The target was a tetratricopeptide repeat protein, or possibly one domain of it. Its site combined a helical face, bearing leucines, an alanine and arginines, with a neighboring loop containing proline and acidic residues.

Target sequence: MPESSPETHVIDFRAAEQLLEARDPRGAIRLLDSVITAHPENTAARLLRARAFFLAAQLRPAELEFQIVLEREPDNAFAHFALGRTLERAGRAEEARRHFRLAAALEPRPDFIEAARFALGTGNNDRAPGPQPPDGEPE

Starting minibinder (76 residues): GMTREEIIEEIKELHDELMGPDPEQMAIIEELDKDTLKKILRVLRLAKETGDKEDIIGAVKVIPHLAREQLEKRAQ

Backbone model:
């Protein structure tokens, strides 16, 4: 019988990353369900599943997962940014703005700074559709 | 760039102004490394620049976590 080992869940995490890159967020969620069930304290897996929920347009589950990440890591700049994007798509611009500003203060990346400037519903929602992976590569 | 001492002095000024004096928390903050101090300073500067109560509340939540995380590392 296959065993649920740390090596298996590392493989599932990386496979979930590849599924997100291939635009299969629901497949990624299924792999990450297994990882998170076995290791509910794995904040990186929760963050990745939150991104998958966001890409699948399941905004309420995405918000919940990002909030869990932020309860554990209030200083996680990427999670603040991604929650801001989730709230923005849900039409909650003032809440999104607070998260975008905090993300930019914690980590002054150009994309975080730009989001903080445009959080008030200036009409540029379609420029940055979702969270980026932490180690993104140019296409 | 700012020295560590200059960063701590500005943090103290902003923290006192925005949240009121907290000598116990400032003593903890003064022990933090420069990278963590820079994050705290940027968060406090954000709250000062916007004047928004919700940005101040954000700083209140973030700063103790940054301090606590580093103190746990130093206790090892």
């Amino acid at each position: 019988m296959p065993e649920s080992s740390p090596e298996t869940h590392v493989i599932d995490f990386r496979a979930a990353e590849q599924l997100l890159e291939a635009r299969d967020p629901r497949g990624a969620i299924r792999l990450l369900d297994s990882v998170i069930t076995a290791h509910p304290e794995n904040t990186a897996a929760r963050l990745l599943r939150a991104r998958a929920f966001f890409l699948a347009a399941q905004l309420r589950p995405a918000e919940l997962e990002f909030q869990i990440v932020l309860e554990r890591e209030p200083d996680n700049a990427f999670a603040h940014f991604a929650l801001g994007r989730t709230l923005e798509r849900a039409g909650r611009a003032e809440e999104a703005r607070r998260h975008f500003r905090l993300a930019a203060a914690l980590e002054p990346r150009p994309d975080f700074i730009e989001a903080a400037r445009f959080a008030l519903g200036t009409g540029n929602n379609d420029r940055a559709p979702g969270p980026q992976p932490p180690d993104g590569e140019p296409e | 760039g700012m020295t560590r001492e200059e960063i701590i002095e500005e943090i103290k000024e902003l923290h006192d102004e925005l949240m009121g004096p907290d000598p116990e928390q400032m003593a903890i903050i003064e022990e933090l490394d420069k990278d963590t101090l820079k994050k705290i300073l940027r968060v406090l500067r954000l709250a000062k620049e916007t004047g928004d109560k919700e940005d101040i509340i954000g700083a209140v939540k973030v700063i103790p976590h940054l301090a606590r995380e580093q103190l746990e590392k130093r206790a090892q």

All structures and binding effects described here were computed rather than measured and, however reasonable, remain predictions.

In the starting model, the binder's helix 3 lay against target R101, L102, A105, L106 and P108, while its helix 4 ran from target R98 to P74 and D75. Each design was made from, and compared with, the best one so far, called the parent. All swaps were in the binder.

## Design 1: T50->W

T50->W weakened the modelled interaction. In helix 3, threonine had only grazed target R101, whereas tryptophan lay against R98. Binder E54 lost its contact with that arginine, and the salt bridge to target R101 passed from binder D52 to E49, suggesting that the bulky ring unsettled its neighbors.

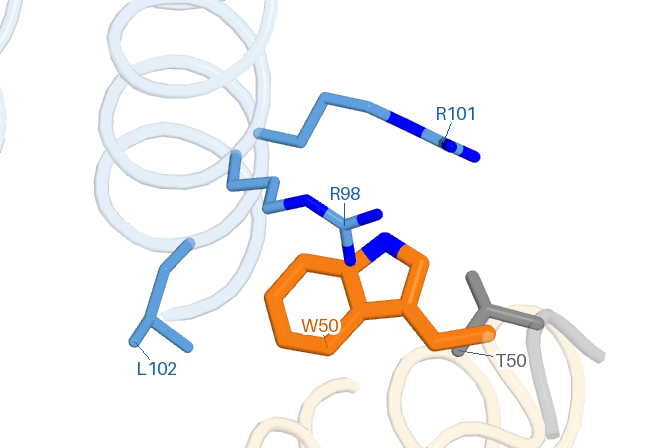
T50->W near target R98, R101 and L102, with the old side chain gray, the new one orange and target residues blue. These views use one predicted model apiece and draw its polar contacts as dashes; the text follows the consensus of the predictions, so the two can differ.

## Design 2: V43->Y

V43->Y brought a large predicted loss. This helix 3 valine had nestled against target L102 and L106. With tyrosine, no reliable binding arrangement emerged, perhaps because the ring was too large for the space.

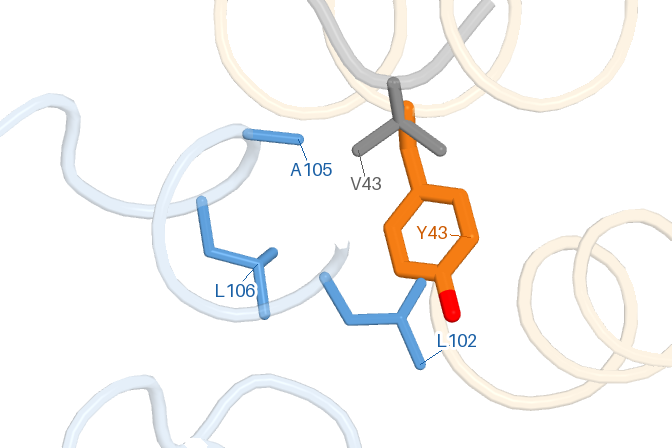
V43->Y beside target L102, A105 and L106.

## Design 3: H65->I

The calculation disfavored H65->I. From helix 4, histidine had touched target P74 and hydrogen-bonded to D75 and the R72 backbone. Isoleucine kept only the proline contact, so the missing hydrogen bonds were the likely cost.

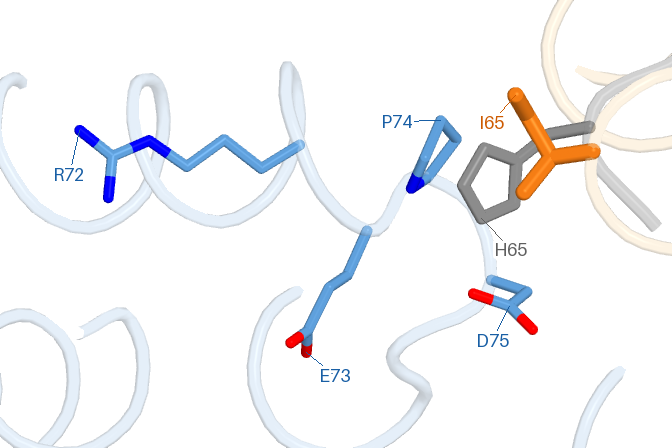
H65->I with target R72, E73, P74 and D75.

## Design 4: R42->L + V43->L

R42->L + V43->L was expected to hurt badly. In helix 3, R42 had hydrogen-bonded to the target backbone at A105 and L106 and rested against A105 and P108. The variant could not be placed with confidence. A leucine side chain cannot form those bonds, and it is also bulkier than V43, so either swap could have been responsible.

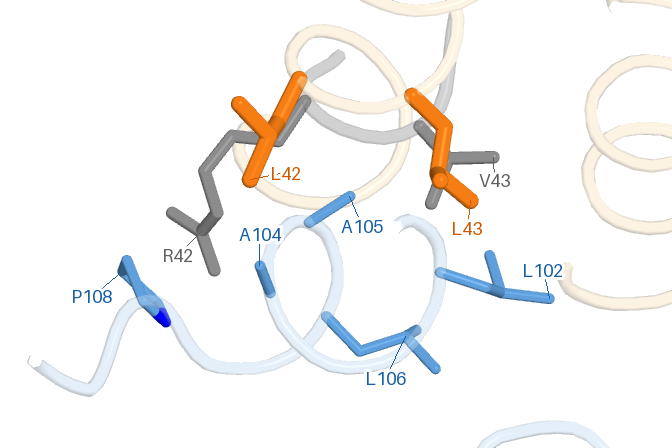
R42->L + V43->L, overlaid on the parent's pose, near target L102, A105, L106 and P108.

## Design 5: E54->K + G58->A

E54->K + G58->A gave a predicted gain and became the parent. Lysine lay against target R98 as glutamate had, despite now sharing its charge, and alanine, like glycine, only brushed target L102. Binder L46 gained contact with that leucine, while binder D52 lost its bridge to target R101. Alanine may have steadied helix 4, but neither swap was tested alone.

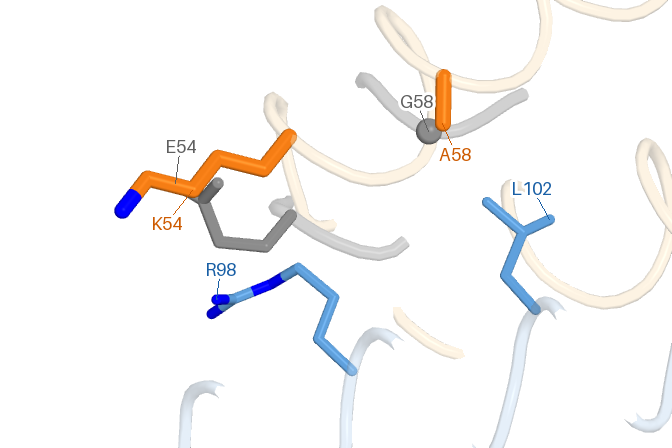
E54->K + G58->A beside target R98 and L102.

## Design 6: R42->H

With R42->H, the modelled interaction became much weaker. Histidine retained both the packing and the backbone hydrogen bond at target A105, but lost the bond to L106 and the contact with P108. It was probably too short to span this end of the target helix.

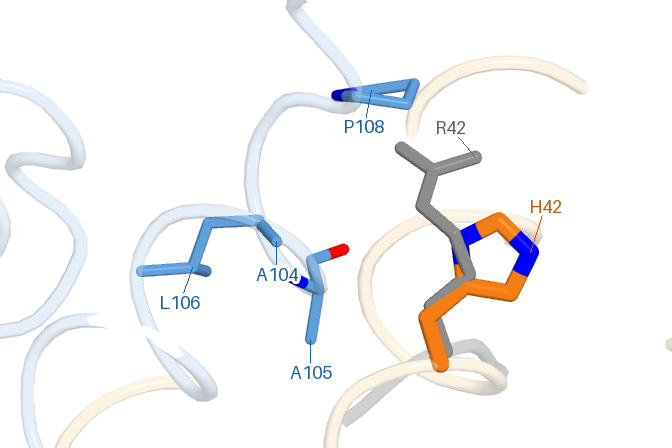
R42->H near target A104, A105, L106 and P108.

## Design 7: K39->I + V62->H

K39->I + V62->H was strongly disfavored by the calculation. Isoleucine settled onto target L106, which lysine had scarcely reached. V62 had lain against target P74 and D75; histidine kept the former contact and hydrogen-bonded to the latter. However, the binder shifted, and its R42 and K54 lost packing on target A105 and R98, respectively. The shift may have outweighed the new contacts.

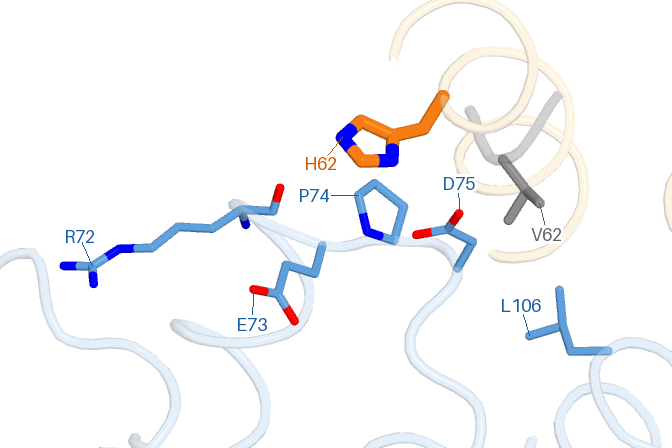
The V62->H swap with target R72, E73, P74, D75 and L106.

## Design 8: V60->A

V60->A strengthened the modelled interaction and was carried forward. Neither residue made lasting contact with the target, so contacts did not explain the result. An effect on helix 4 or the binder's internal packing was possible.

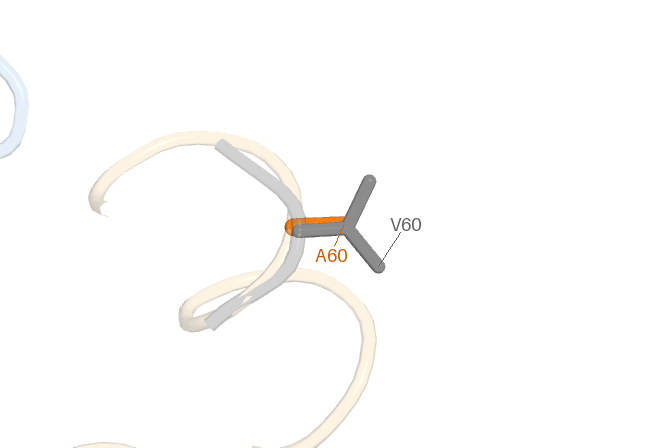
V60->A, with no target residue near enough to draw.

## Design 9: L66->Y

A large predicted loss followed L66->Y. Both side chains rested against target D75 from helix 4, leaving no clear explanation in the contacts. The larger, rigid ring may have fitted poorly beside the loop.

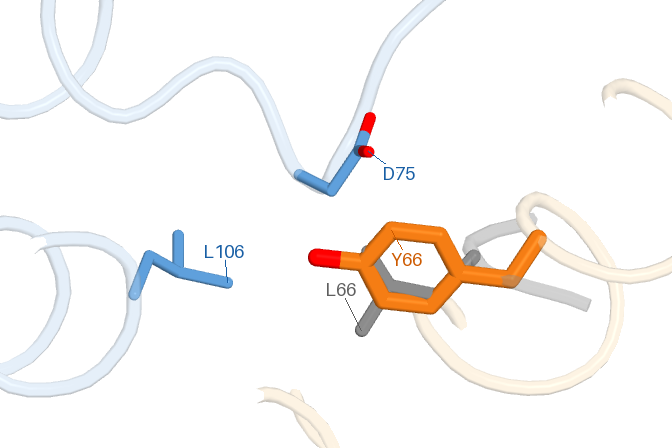
L66->Y with target D75 and L106.

## Design 10: K39->S + V43->I

K39->S + V43->I greatly weakened the modelled interaction. Serine added a hydrogen bond to the target L106 backbone, but isoleucine kept only L106 of valine's two leucine partners. Target L102 also lost contact with binder L46 while gaining binder A58. Even one extra carbon at position 43 may have disturbed the fit, although the serine could also have contributed.

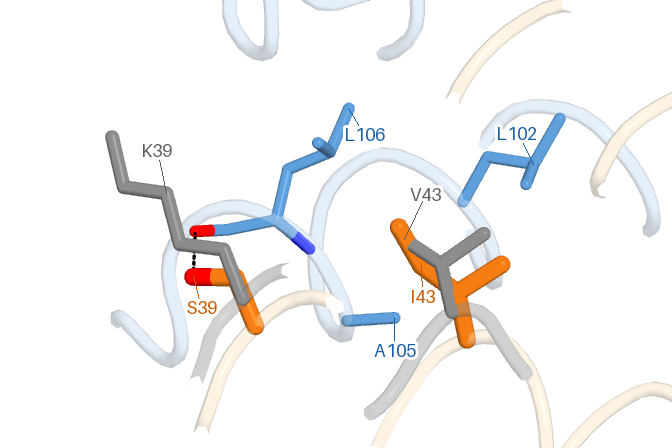
K39->S + V43->I beside target L102, A105 and L106.

## Design 11: R42->K

R42->K was expected to hurt considerably. Lysine still touched target A105, but both backbone hydrogen bonds and the P108 contact disappeared. Positive charge alone thus seemed insufficient: arginine's broad guanidinium group offers several donors suited to exposed backbone carbonyls at a helix end.

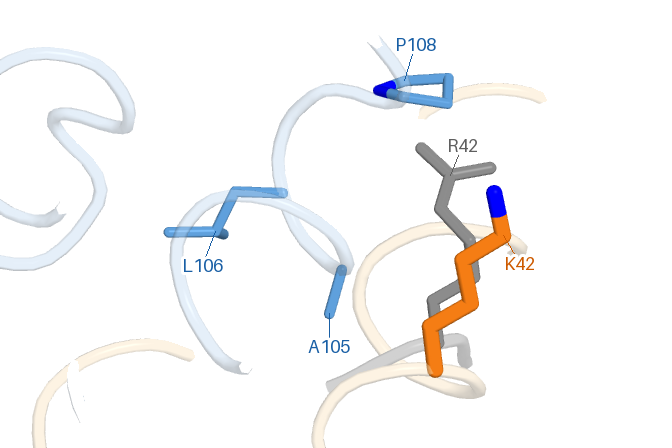
R42->K near target A105, L106 and P108.

## Design 12: V62->F

The calculation heavily disfavored V62->F. Phenylalanine kept target P74, left D75 and reached L102 and L106, while binder V43 lost its contact with target L102. The ring may have intruded on a patch that helix 3 already covered.

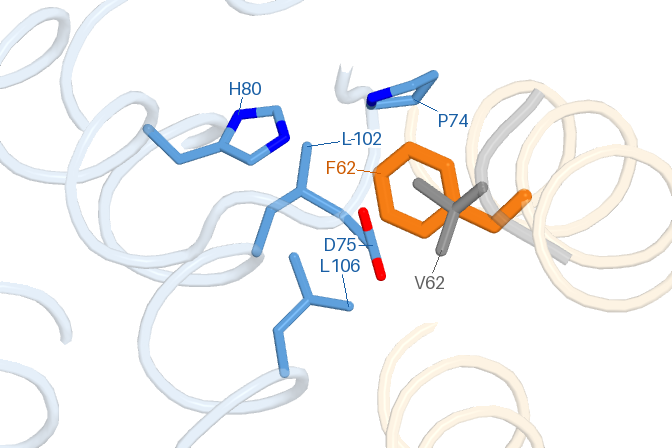
V62->F among target P74, D75, H80, L102 and L106.

## Design 13: D55->I

D55->I produced a predicted gain and was incorporated into the parent. The helix 4 aspartate had by then formed a salt bridge with target R98; isoleucine packed against that arginine instead. Binder K39 and A58 gained contacts with target L106 and L102, respectively, although binder V43 lost the latter. Nonpolar packing, perhaps along arginine's hydrocarbon stem, apparently served better than a charge pair, which must compete with water.

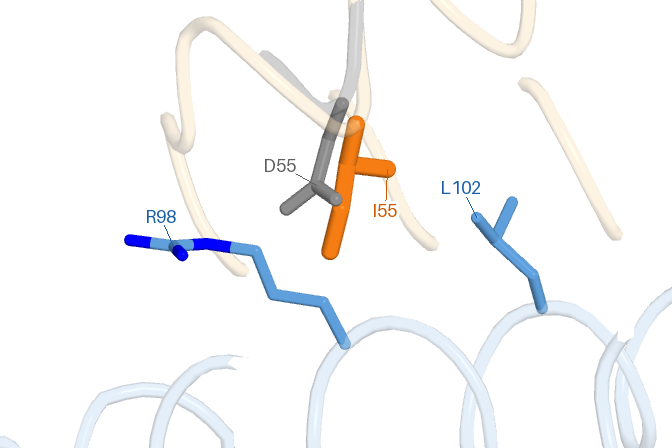
D55->I beside target R98 and L102.

## Design 14: D16->A

D16->A left the modelled interaction essentially unchanged and was not retained. This was consistent with its place in helix 1, where neither side chain steadily touched the target.

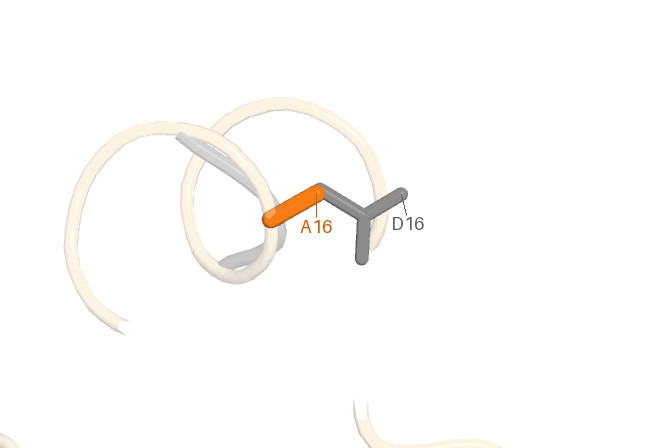
D16->A, with no target residue within drawing range.

## Design 15: K39->A

K39->A was roughly neutral in the calculation, so the parent kept lysine. Its packing on target L106 gave way to a glancing approach to A105 and L106, while binder V43 gained contact with target A105. The long side chain appeared dispensable.

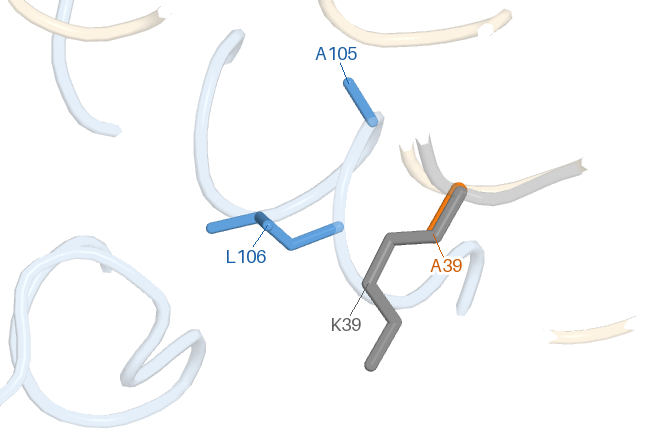
K39->A near target A105 and L106.

## Design 16: K61->F + L66->G

K61->F + L66->G led to a predicted loss. Phenylalanine added target D75 to lysine's P74 contact, whereas glycine gave up leucine's contact with D75. Among other rearrangements, binder K54 and I55 left target R98, and binder V62 left target P74. Glycine may have loosened helix 4, or the ring may have displaced it.

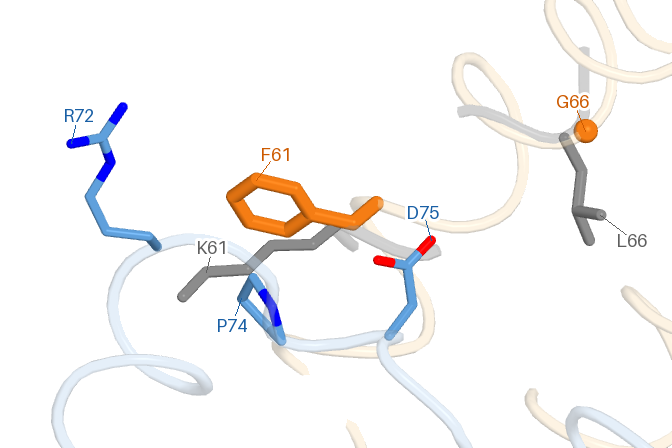
K61->F + L66->G with target R72, P74 and D75.

## Design 17: D52->P

D52->P made the modelled interaction far weaker. In the parent, this loop aspartate formed a salt bridge with target R98. Proline had no persistent target contact, and binder K39 also slipped off target L106. Both the lost charge and a more constrained loop were plausible causes.

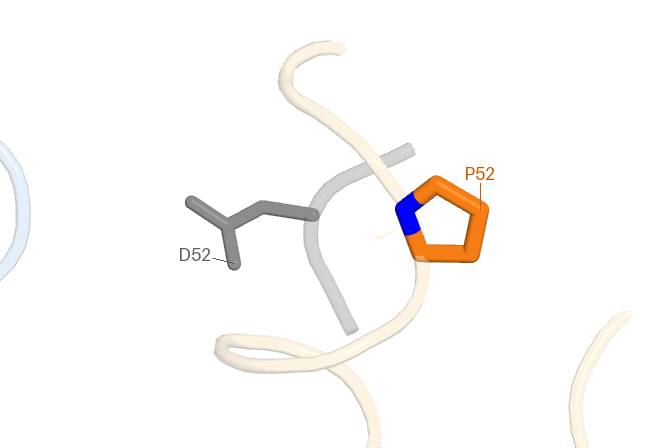
D52->P, with the parent overlaid on the new pose and no target residue close enough to show.

## Final design and target preferences

Design 13 was the best overall. It carried E54->K + D55->I + G58->A + V60->A, for a large predicted gain over the start, and its interface was modelled with confidence.

Final sequence: GMTREEIIEEIKELHDELMGPDPEQMAIIEELDKDTLKKILRVLRLAKETGDKKIIIAAAKVIPHLAREQLEKRAQ

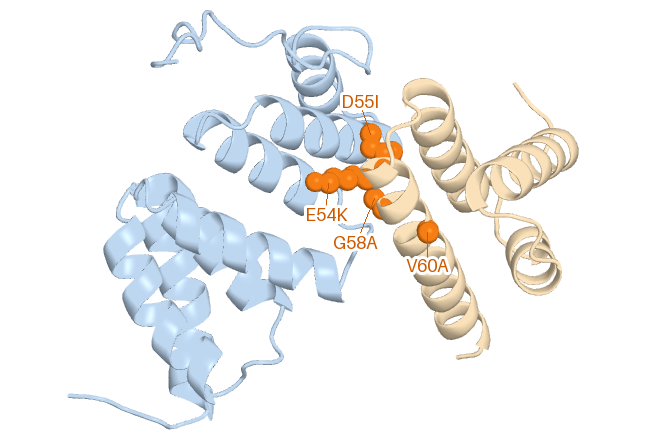
The final complex, with the target pale blue, the binder pale orange and side chains that differ from the start as orange spheres.

The predictions favored two polar anchors around a closely fitted nonpolar center. One was binder R42, which hydrogen-bonded to the target backbone at A105 and lay against P108; neither lysine nor histidine could replace it. The other was binder H65, which bonded to target D75 and the R72 backbone. Between them, binder V43, L46 and A58 covered target L102 and L106, while binder V62 and L66 met the target loop at P74 and D75, all with small or medium aliphatic side chains. Near target R98, the calculation preferred aspartate at binder position 52 and isoleucine at 55. Alanine was favored at position 60 without direct contact, and tolerated at 16 and 39.

The predictions argued against aromatic side chains at binder positions 43, 50, 62 and 66, proline at 52, and any swap that sacrificed the anchors' hydrogen bonds.